# Mutating a nanobody against a Chitinophaga DUF1569 protein

The target is a DUF1569 domain-containing protein from Chitinophaga.

Target sequence: MIALFPLSQPATLAAVLEKLQPDTTPAWGRMNAQQMIEHLDGIVRHSASDEGTEILSPEETLPKLRRWLETDKPLPKDFMNPVYKDRPPAHPDLETAIRSLHEGLAHFHQVYDLHPEHTSPHPVFGYLDYEGWLRFHQKHFRHHLTQFGLLEE

Starting nanobody, numbered sequentially along the chain: QVQLQESGGGLVQPGGSLRLSCAASGFNLENGNTYWVRQAPGEGREWVSVIDPLLGETYYADSVKGRFTIARDNVKNTLYLLMDSLKSDDTAVYYCAAFGGVGFFWSWLVHWGQGTQVTVSS

Modelled complex:
Amino acid sequence: MIALFPLSQPATLAAVLEKLQPDTTPAWGRMNAQQMIEHLDGIVRHSASDEGTEILSPEETLPKLRRWLETDKPLPKDFMNPVYKDRPPAHPDLETAIRSLHEGLAHFHQVYDLHPEHTSPHPVFGYLDYEGWLRFHQKHFRHHLTQFGLLEE
Amino acid sequence: QVQLQESGGGLVQPGGSLRLSCAASGFNLENGNTYWVRQAPGEGREWVSVIDPLLGETYYADSVKGRFTIARDNVKNTLYLLMDSLKSDDTAVYYCAAFGGVGFFWSWLVHWGQGTQVTVSS
């Protein structure tokens, strides 16, 4: 099973998201469509920021976890126990949330293009550079787009 | 609603053994980092043991290697810590913790139990 969704070309994502409706329901989990888009957008923007996060994995576990990230294995369903119940929306509607996601991805690529040495922490994988974050995002988008029926398993 | 409930603590003599349990509801322990953390009086929290969410491998702090064993029963959705060869330095409140959810503005939520006291008398 192919676990990566290509993020280098905005048109690829835009074509897939054309099928997403505000009332599209997921095959698993508890997010609605807009919550899913905002979840992706926020993690994309975090990866390009100077904001820290607590690294929850002990340092000795990080090399094996990062090697897993380099594989083509998909994220498990409900990875990291996402809990979005009753979270207020950040945007007035799905269309605005999708526009923000596209802007977030463009910003992500630009930050690392201008600062190729930049790293930021992931709570499971520790500090990741551009390639590490890009692989994570490509697995993460594949995971959620499949969750919402926009991609085949 | 996510809930974690620890049990199995108590008073034990040095060299003794205890088994801690952490029952989870509202989410599946196998889907994220699940770990034991301890806090001695007047000290910060110290990671004790973890099961990673991707490979299912177990890891231990140097202070407990060879003495403690972490285990997870996915059917019962329960995390265990088997503690052998206990020392006075192991005296602490033991918490189980699971990583969950991303809040608005990207703060990660760690769900904690209420803790169970382990006292190793000297």

Nothing here has been measured: all structures and all effects on binding are computed predictions.

Trial 1. If F27W+L55I is introduced, predicted binding stays about the same. In the binder's CDR1, tryptophan rests against target Asn81 just as phenylalanine does. In CDR2, Ile55 keeps the contact with target Lys64 and also reaches Leu65 and Trp68, while binder Trp106 stops packing against target Gly42. The wider hydrophobic contact brings no net benefit, and the starting sequence remains the working design.

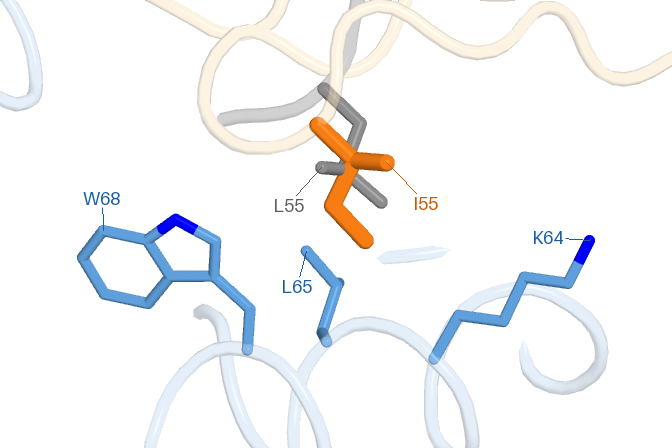
L55I beside target Lys64, Leu65 and Trp68, with the old side chain gray, the new one orange and target residues blue. Dashes in these pictures mark polar contacts in a single prediction; the discussion ignores those that don't recur across predictions.

Trial 2. The computed binding call for F27M+G101P is essentially no change. Met27 gives up the contact with target Asn81. Proline, which has no amide hydrogen, replaces the backbone hydrogen bonds between Gly101 and target Met80 and Asn81 with packing against Met80 and Pro82. Binder Trp106 gains a hydrogen bond to target His46. Gains and losses may cancel, and neither mutation is kept.

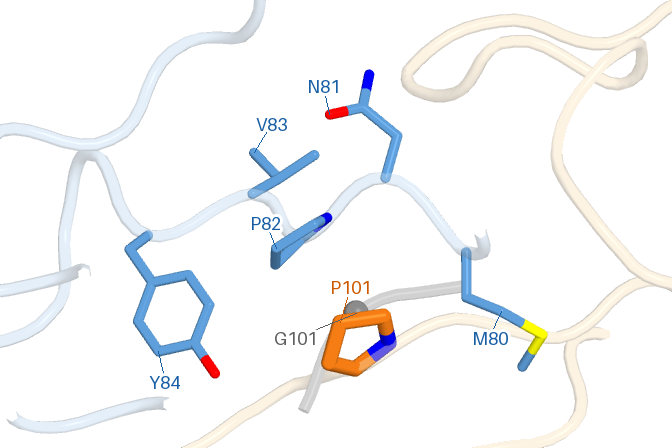
G101P alongside the target stretch from Met80 to Tyr84.

Trial 3. Incorporating T34M+W106L is predicted to boost affinity greatly. In CDR3, Trp106 lies against target His39, Gly42 and His46; in the shifted pose, Leu106 nestles among Ile43, His46, Thr53 and Pro123. A compact aliphatic group plausibly fits there better than a broad indole. Binder Leu54 gains a backbone hydrogen bond to target Trp68, while CDR1 loses hydrogen bonds to target Met80 and Ser57. Binder residue 34 has no stable target contact before or after, but could act indirectly, so the credit belongs to the pair. Both mutations enter the working design.

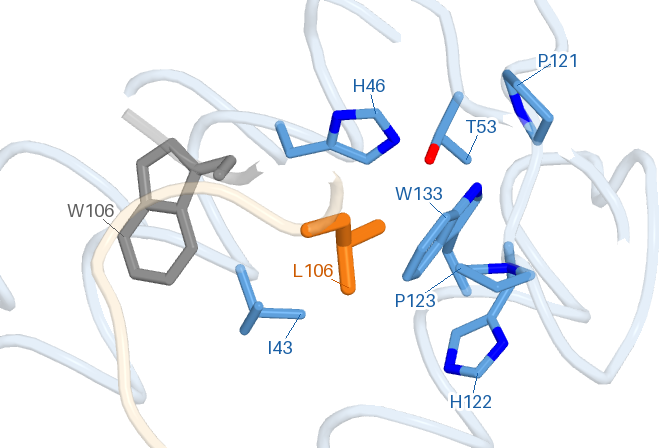
W106L among target Ile43, His46, Thr53, Pro123 and their neighbours.

Trial 4. The F27W+F104M variant is expected to bind the target far worse. Binder residue 27 trades packing against target Pro82 for a glancing contact with Asn81, and residue 104 leaves target Glu38 for Pro88. Nearby, CDR3 loses its contacts with target Met31 and Ile43 and a backbone hydrogen bond to His39. The ring at 104 may help seat this loop, although either mutation could be responsible. Both are dropped.

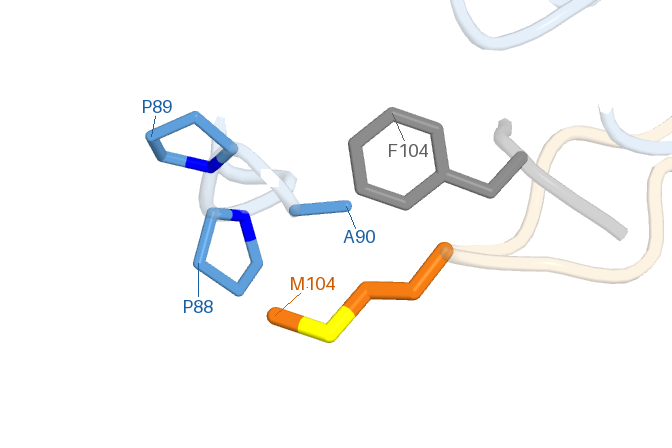
F104M near target Pro88, Pro89 and Ala90, with the old binder superimposed on the new pose.

Trial 5. With F27L+D52G introduced, the predicted verdict is severe impairment. In the working design, binder Phe27 leans on target Pro82 and binder Asp52 grazes target Leu65. The variant cannot be placed reliably on the target, so there are no new contacts to explain the result, and it is set aside.

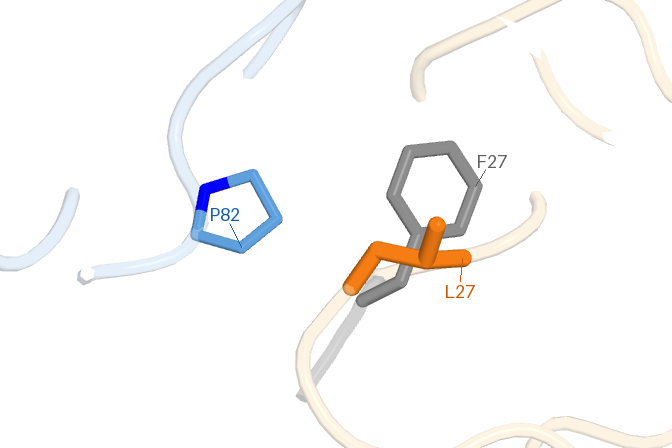
F27L beside target Pro82, with the variant superimposed on the earlier design's pose.

Trial 6. The modelled binding call for L106P is a large loss. Proline abandons the leucine's site among target Ile43, His46, Thr53 and Pro123 and meets Glu51 instead, while binder Val102 parts from target Met31. Proline's short ring probably cannot fill the site, and it may also distort CDR3. This lone mutation shows that the position matters, and Leu106 stays.

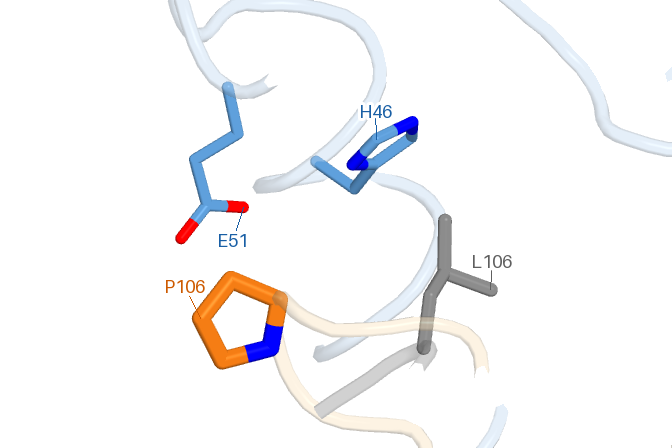
L106P with target His46 and Glu51, the old binder overlaid on the new pose.

Trial 7. Incorporating V50I+L106Q is predicted to reduce affinity sharply. Ile50 retains valine's contact with target Pro58, but Gln106 finds no lasting partner and the pose moves. Burying a polar amide in the leucine's largely hydrophobic site would be costly, which makes L106Q the likelier cause, though it is not tested alone. Neither mutation is retained.

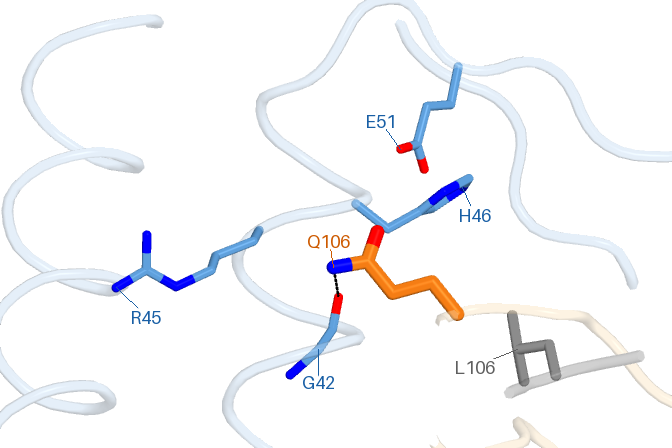
L106Q near target Gly42, Arg45, His46 and Glu51, the old binder overlaid on the new pose.

Trial 8. The Y35L+V102W variant is computed to bind much more weakly. Leu35 still touches target Leu56. Val102 sits against target Met31 and Tyr84, whereas Trp102 reaches Leu75 and Phe136 and makes a backbone hydrogen bond to His39. The binder shifts, pulling its Phe99 from target Phe79 and His122 and its Val110 from target Pro123. Accommodating the indole may cost more than its contacts return. The working design stands.

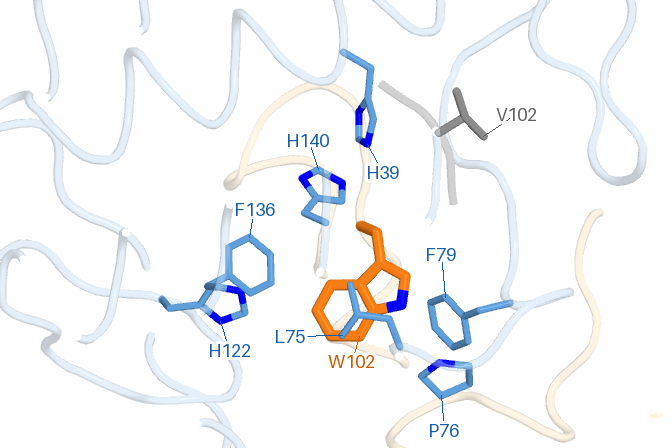
V102W with target residues including His39, Leu75 and Phe136, the old binder superimposed on the new pose.

Trial 9. If V110L is introduced, the modelled result is a large impairment of binding. Binder Val110 spans target Leu56 and Pro123, but leucine holds neither. The pose changes, and the backbone hydrogen bond between binder Leu54 and target Trp68 disappears. Since both side chains are hydrophobic, valine's smaller, beta-branched shape is probably what fits. Val110 is kept.

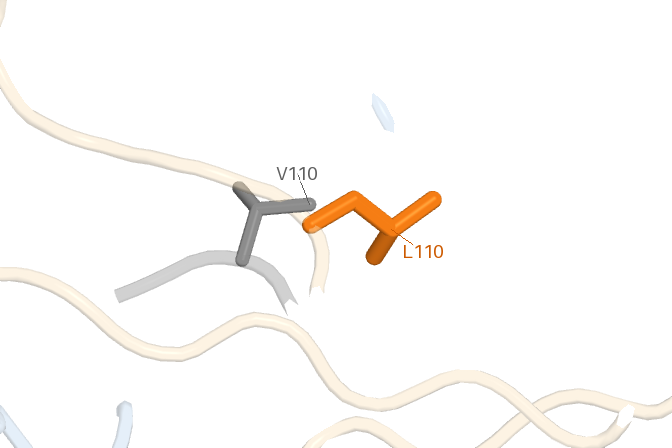
V110L, with the old binder overlaid on the new pose and no target residue near enough to draw.

Trial 10. For V102T+L109V, the predicted binding call is a heavy loss. Thr102 only brushes target Val83, Tyr84 and Arg87, giving up valine's packing with Met31 and Tyr84. Val109 loses the leucine's faint contacts with target His39, Ile43 and Met80, and the binder moves. Threonine resembles valine in shape, so its hydroxyl may be unwelcome here, but shortening residue 109 could matter too. Both are discarded.

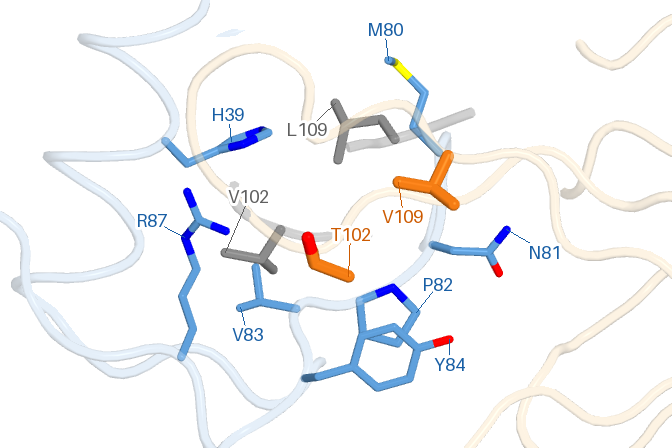
V102T+L109V with target residues including His39, Met80, Val83, Tyr84 and Arg87.

Trial 11. Incorporating Y59H+G100F is expected to lower affinity greatly. His59 preserves the tyrosine's contact with target Thr61. Gly100 scarcely reaches target Met80, while Phe100 lies against Val83 in an altered pose that separates binder Phe99 from target Phe79 and His122. A bulky ring in place of glycine may reshape CDR3, though the two effects cannot be separated. Neither mutation goes forward.

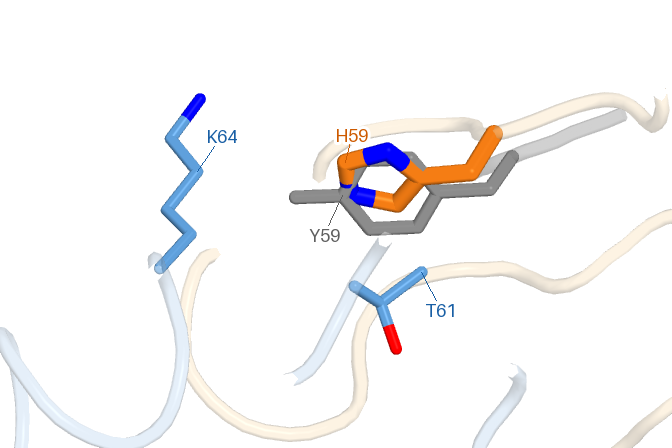
Y59H beside target Thr61 and Lys64.

Trial 12. The L106T variant is predicted to bind far less well. Threonine makes no persistent target contact, and as the pose shifts, binder Phe99 loses target Phe79, His122 and Val124. Taken with the proline and glutamine variants, this suggests that the site by target Ile43 and Pro123 needs both the reach and the nonpolar surface of leucine, which remains in place.

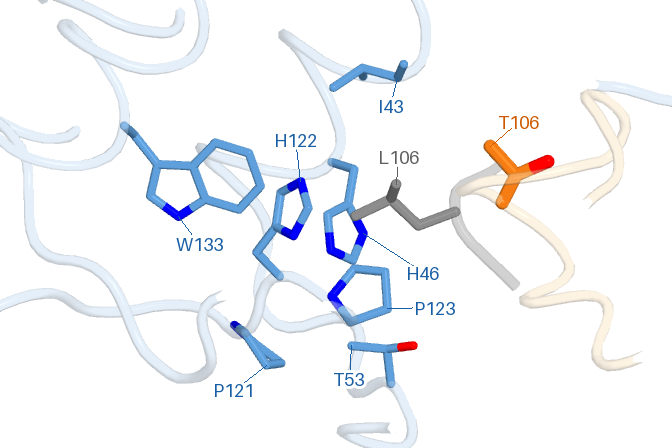
L106T with target Ile43, His46, Thr53, Pro123 and nearby residues.

Trial 13. If N31D is introduced, the computed verdict for binding is strong impairment. Binder Asn31 hydrogen-bonds to the backbone of target Lys77 and rests against Asp78. Aspartate instead forms a salt bridge with target Arg30, in a new pose that costs CDR2 a hydrogen bond to target Trp68 and a contact with Leu65. A carboxylate cannot donate the original hydrogen bond and may be repelled by target Asp78. Asn31 stays.

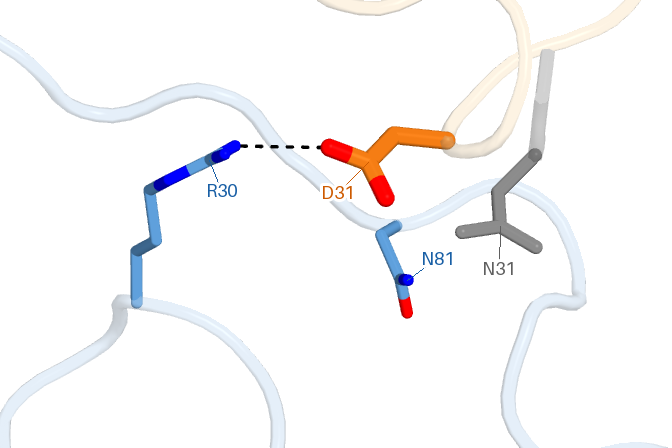
N31D with target Arg30 and Asn81, the old binder superimposed on the new pose.

Trial 14. The predicted binding call for N31D+G103E is a large loss. Asp31 now leaves target Lys77 and Asp78 to form hydrogen bonds with Met80 and Asn81. Glu103 exchanges the glycine's backbone hydrogen bond to target His39 for a salt bridge with Arg87. The pose shifts and CDR2 again sheds contacts. N31D is damaging enough alone, so the new ion pair evidently fails to rescue it, and both mutations are dropped.

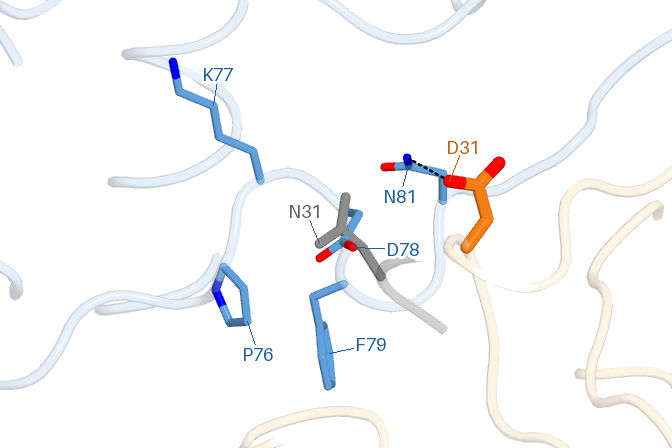
N31D beside target Pro76, Lys77, Asp78, Phe79 and Asn81.

Trial 15. Incorporating G26L+S107G cuts modelled affinity steeply. Both binder positions are peripheral: residue 26 goes from skimming target Pro82 to skimming Val83, and residue 107 loses a light touch on target Thr53. Yet the binder moves, and its Phe99 and Val102 lose partners. The local contacts do not explain this, although changed backbone flexibility might. The working design is unchanged.

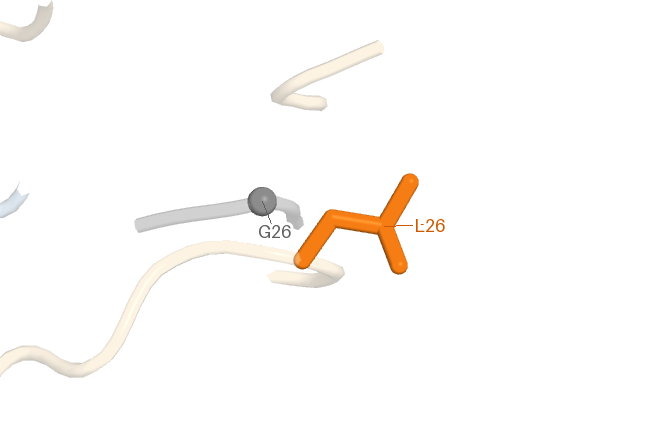
G26L, with no target residue close enough to show.

Trial 16. The F104Y variant is predicted to bind the target better. Tyr104 keeps the phenylalanine's packing against target Glu38 and extends it to Gly42, one helical turn along, with no contact lost elsewhere. The hydroxyl probably suits this partly polar surface while the ring stays seated, although no new hydrogen bond is seen. F104Y joins the working design.

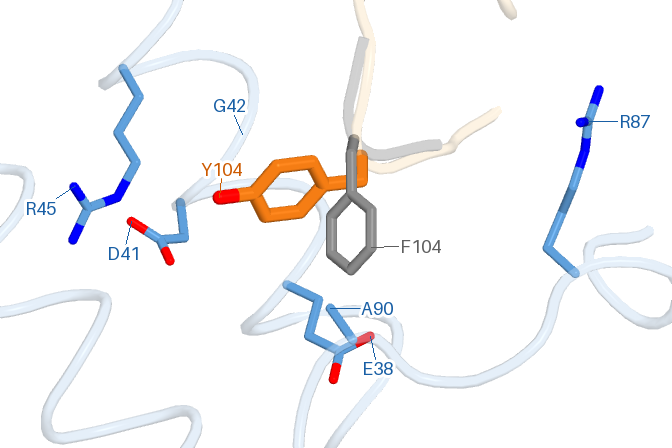
F104Y with target Glu38, Asp41, Gly42, Arg45, Arg87 and Ala90.

Trial 17. With V50W+G101S introduced, binding is expected to be badly impaired. Trp50 spreads from the valine's partner, target Pro58, onto Ser57 and Thr61, while Ser101, like glycine, makes only marginal contacts. The binder is displaced, its Trp47, Leu54 and Leu55 losing their packing with target Glu60, Pro76 and Leu65, respectively. The indole may act as a wedge, though serine could contribute. Neither mutation is adopted.

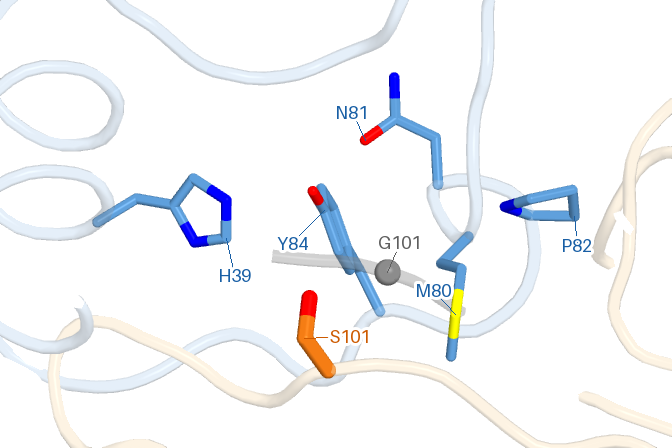
G101S near target His39, Met80, Asn81, Pro82 and Tyr84.

Trial 18. The computed binding call for F99H+G101P is a major loss. Binder Phe99 covers target His122, Pro123 and Val124, whereas the more polar histidine meets Leu56, Met80 and Pro123. Pro101 settles against target Pro82. In the shifted pose, binder Val102 and Gly103 lose their hold on the target's Met31 and His39 patch. G101P was tolerated in trial 2, but in another background, so either mutation may be at fault. Both are rejected.

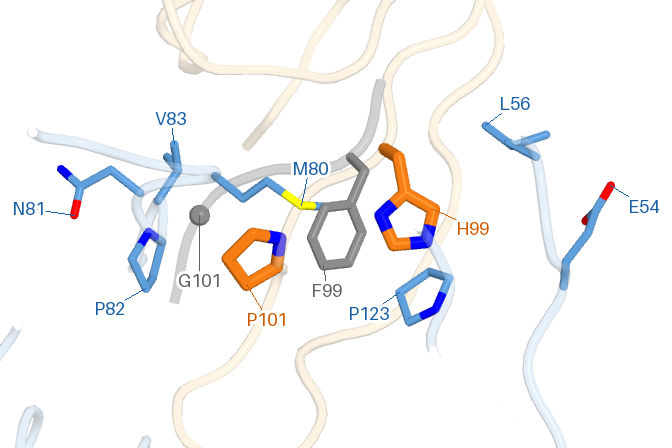
F99H+G101P with target residues including Leu56, Met80, Pro82 and Pro123.

The best design overall carries T34M+F104Y+W106L and is predicted to bind far better than the starting nanobody.

Final sequence: QVQLQESGGGLVQPGGSLRLSCAASGFNLENGNMYWVRQAPGEGREWVSVIDPLLGETYYADSVKGRFTIARDNVKNTLYLLMDSLKSDDTAVYYCAAFGGVGYFLSWLVHWGQGTQVTVSS

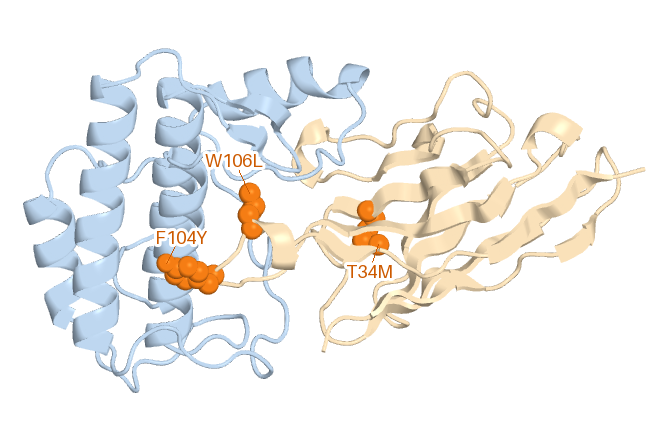
The whole final complex, with the target pale blue, the binder pale orange and side chains that differ from the start as orange spheres.

The predictions favor a closely fitted, mostly hydrophobic CDR3. Single mutations give the clearest evidence: leucine at binder position 106 against target Ile43, His46 and Pro123; compact valine at 110 against target Leu56 and Pro123; and tyrosine at 104 along target Glu38 and Gly42. In CDR1, they favor neutral asparagine at 31, which hydrogen-bonds to the backbone of target Lys77.

Contacts and paired mutations suggest, less firmly, keeping binder Phe99 on the target's His122 to Val124 stretch, and a small nonpolar Val102 and flexible Gly103 by target His39. Outside CDR3, binder Leu54 covers target Leu65, Trp68, Pro76 and Phe125, binder Glu57 pairs with target Lys64, and binder Trp47 and Val50 rest on target Pro58.

The predictions disfavor proline or polar side chains at binder position 106, a negative charge at 31, a longer side chain at 110 and, more tentatively, bulky rings at 50, 100 and 102. New salt bridges and extra packing repeatedly fail to make up for a disturbed pose. Once CDR3 is seated, the favored change is a small one that extends an existing contact and preserves the others.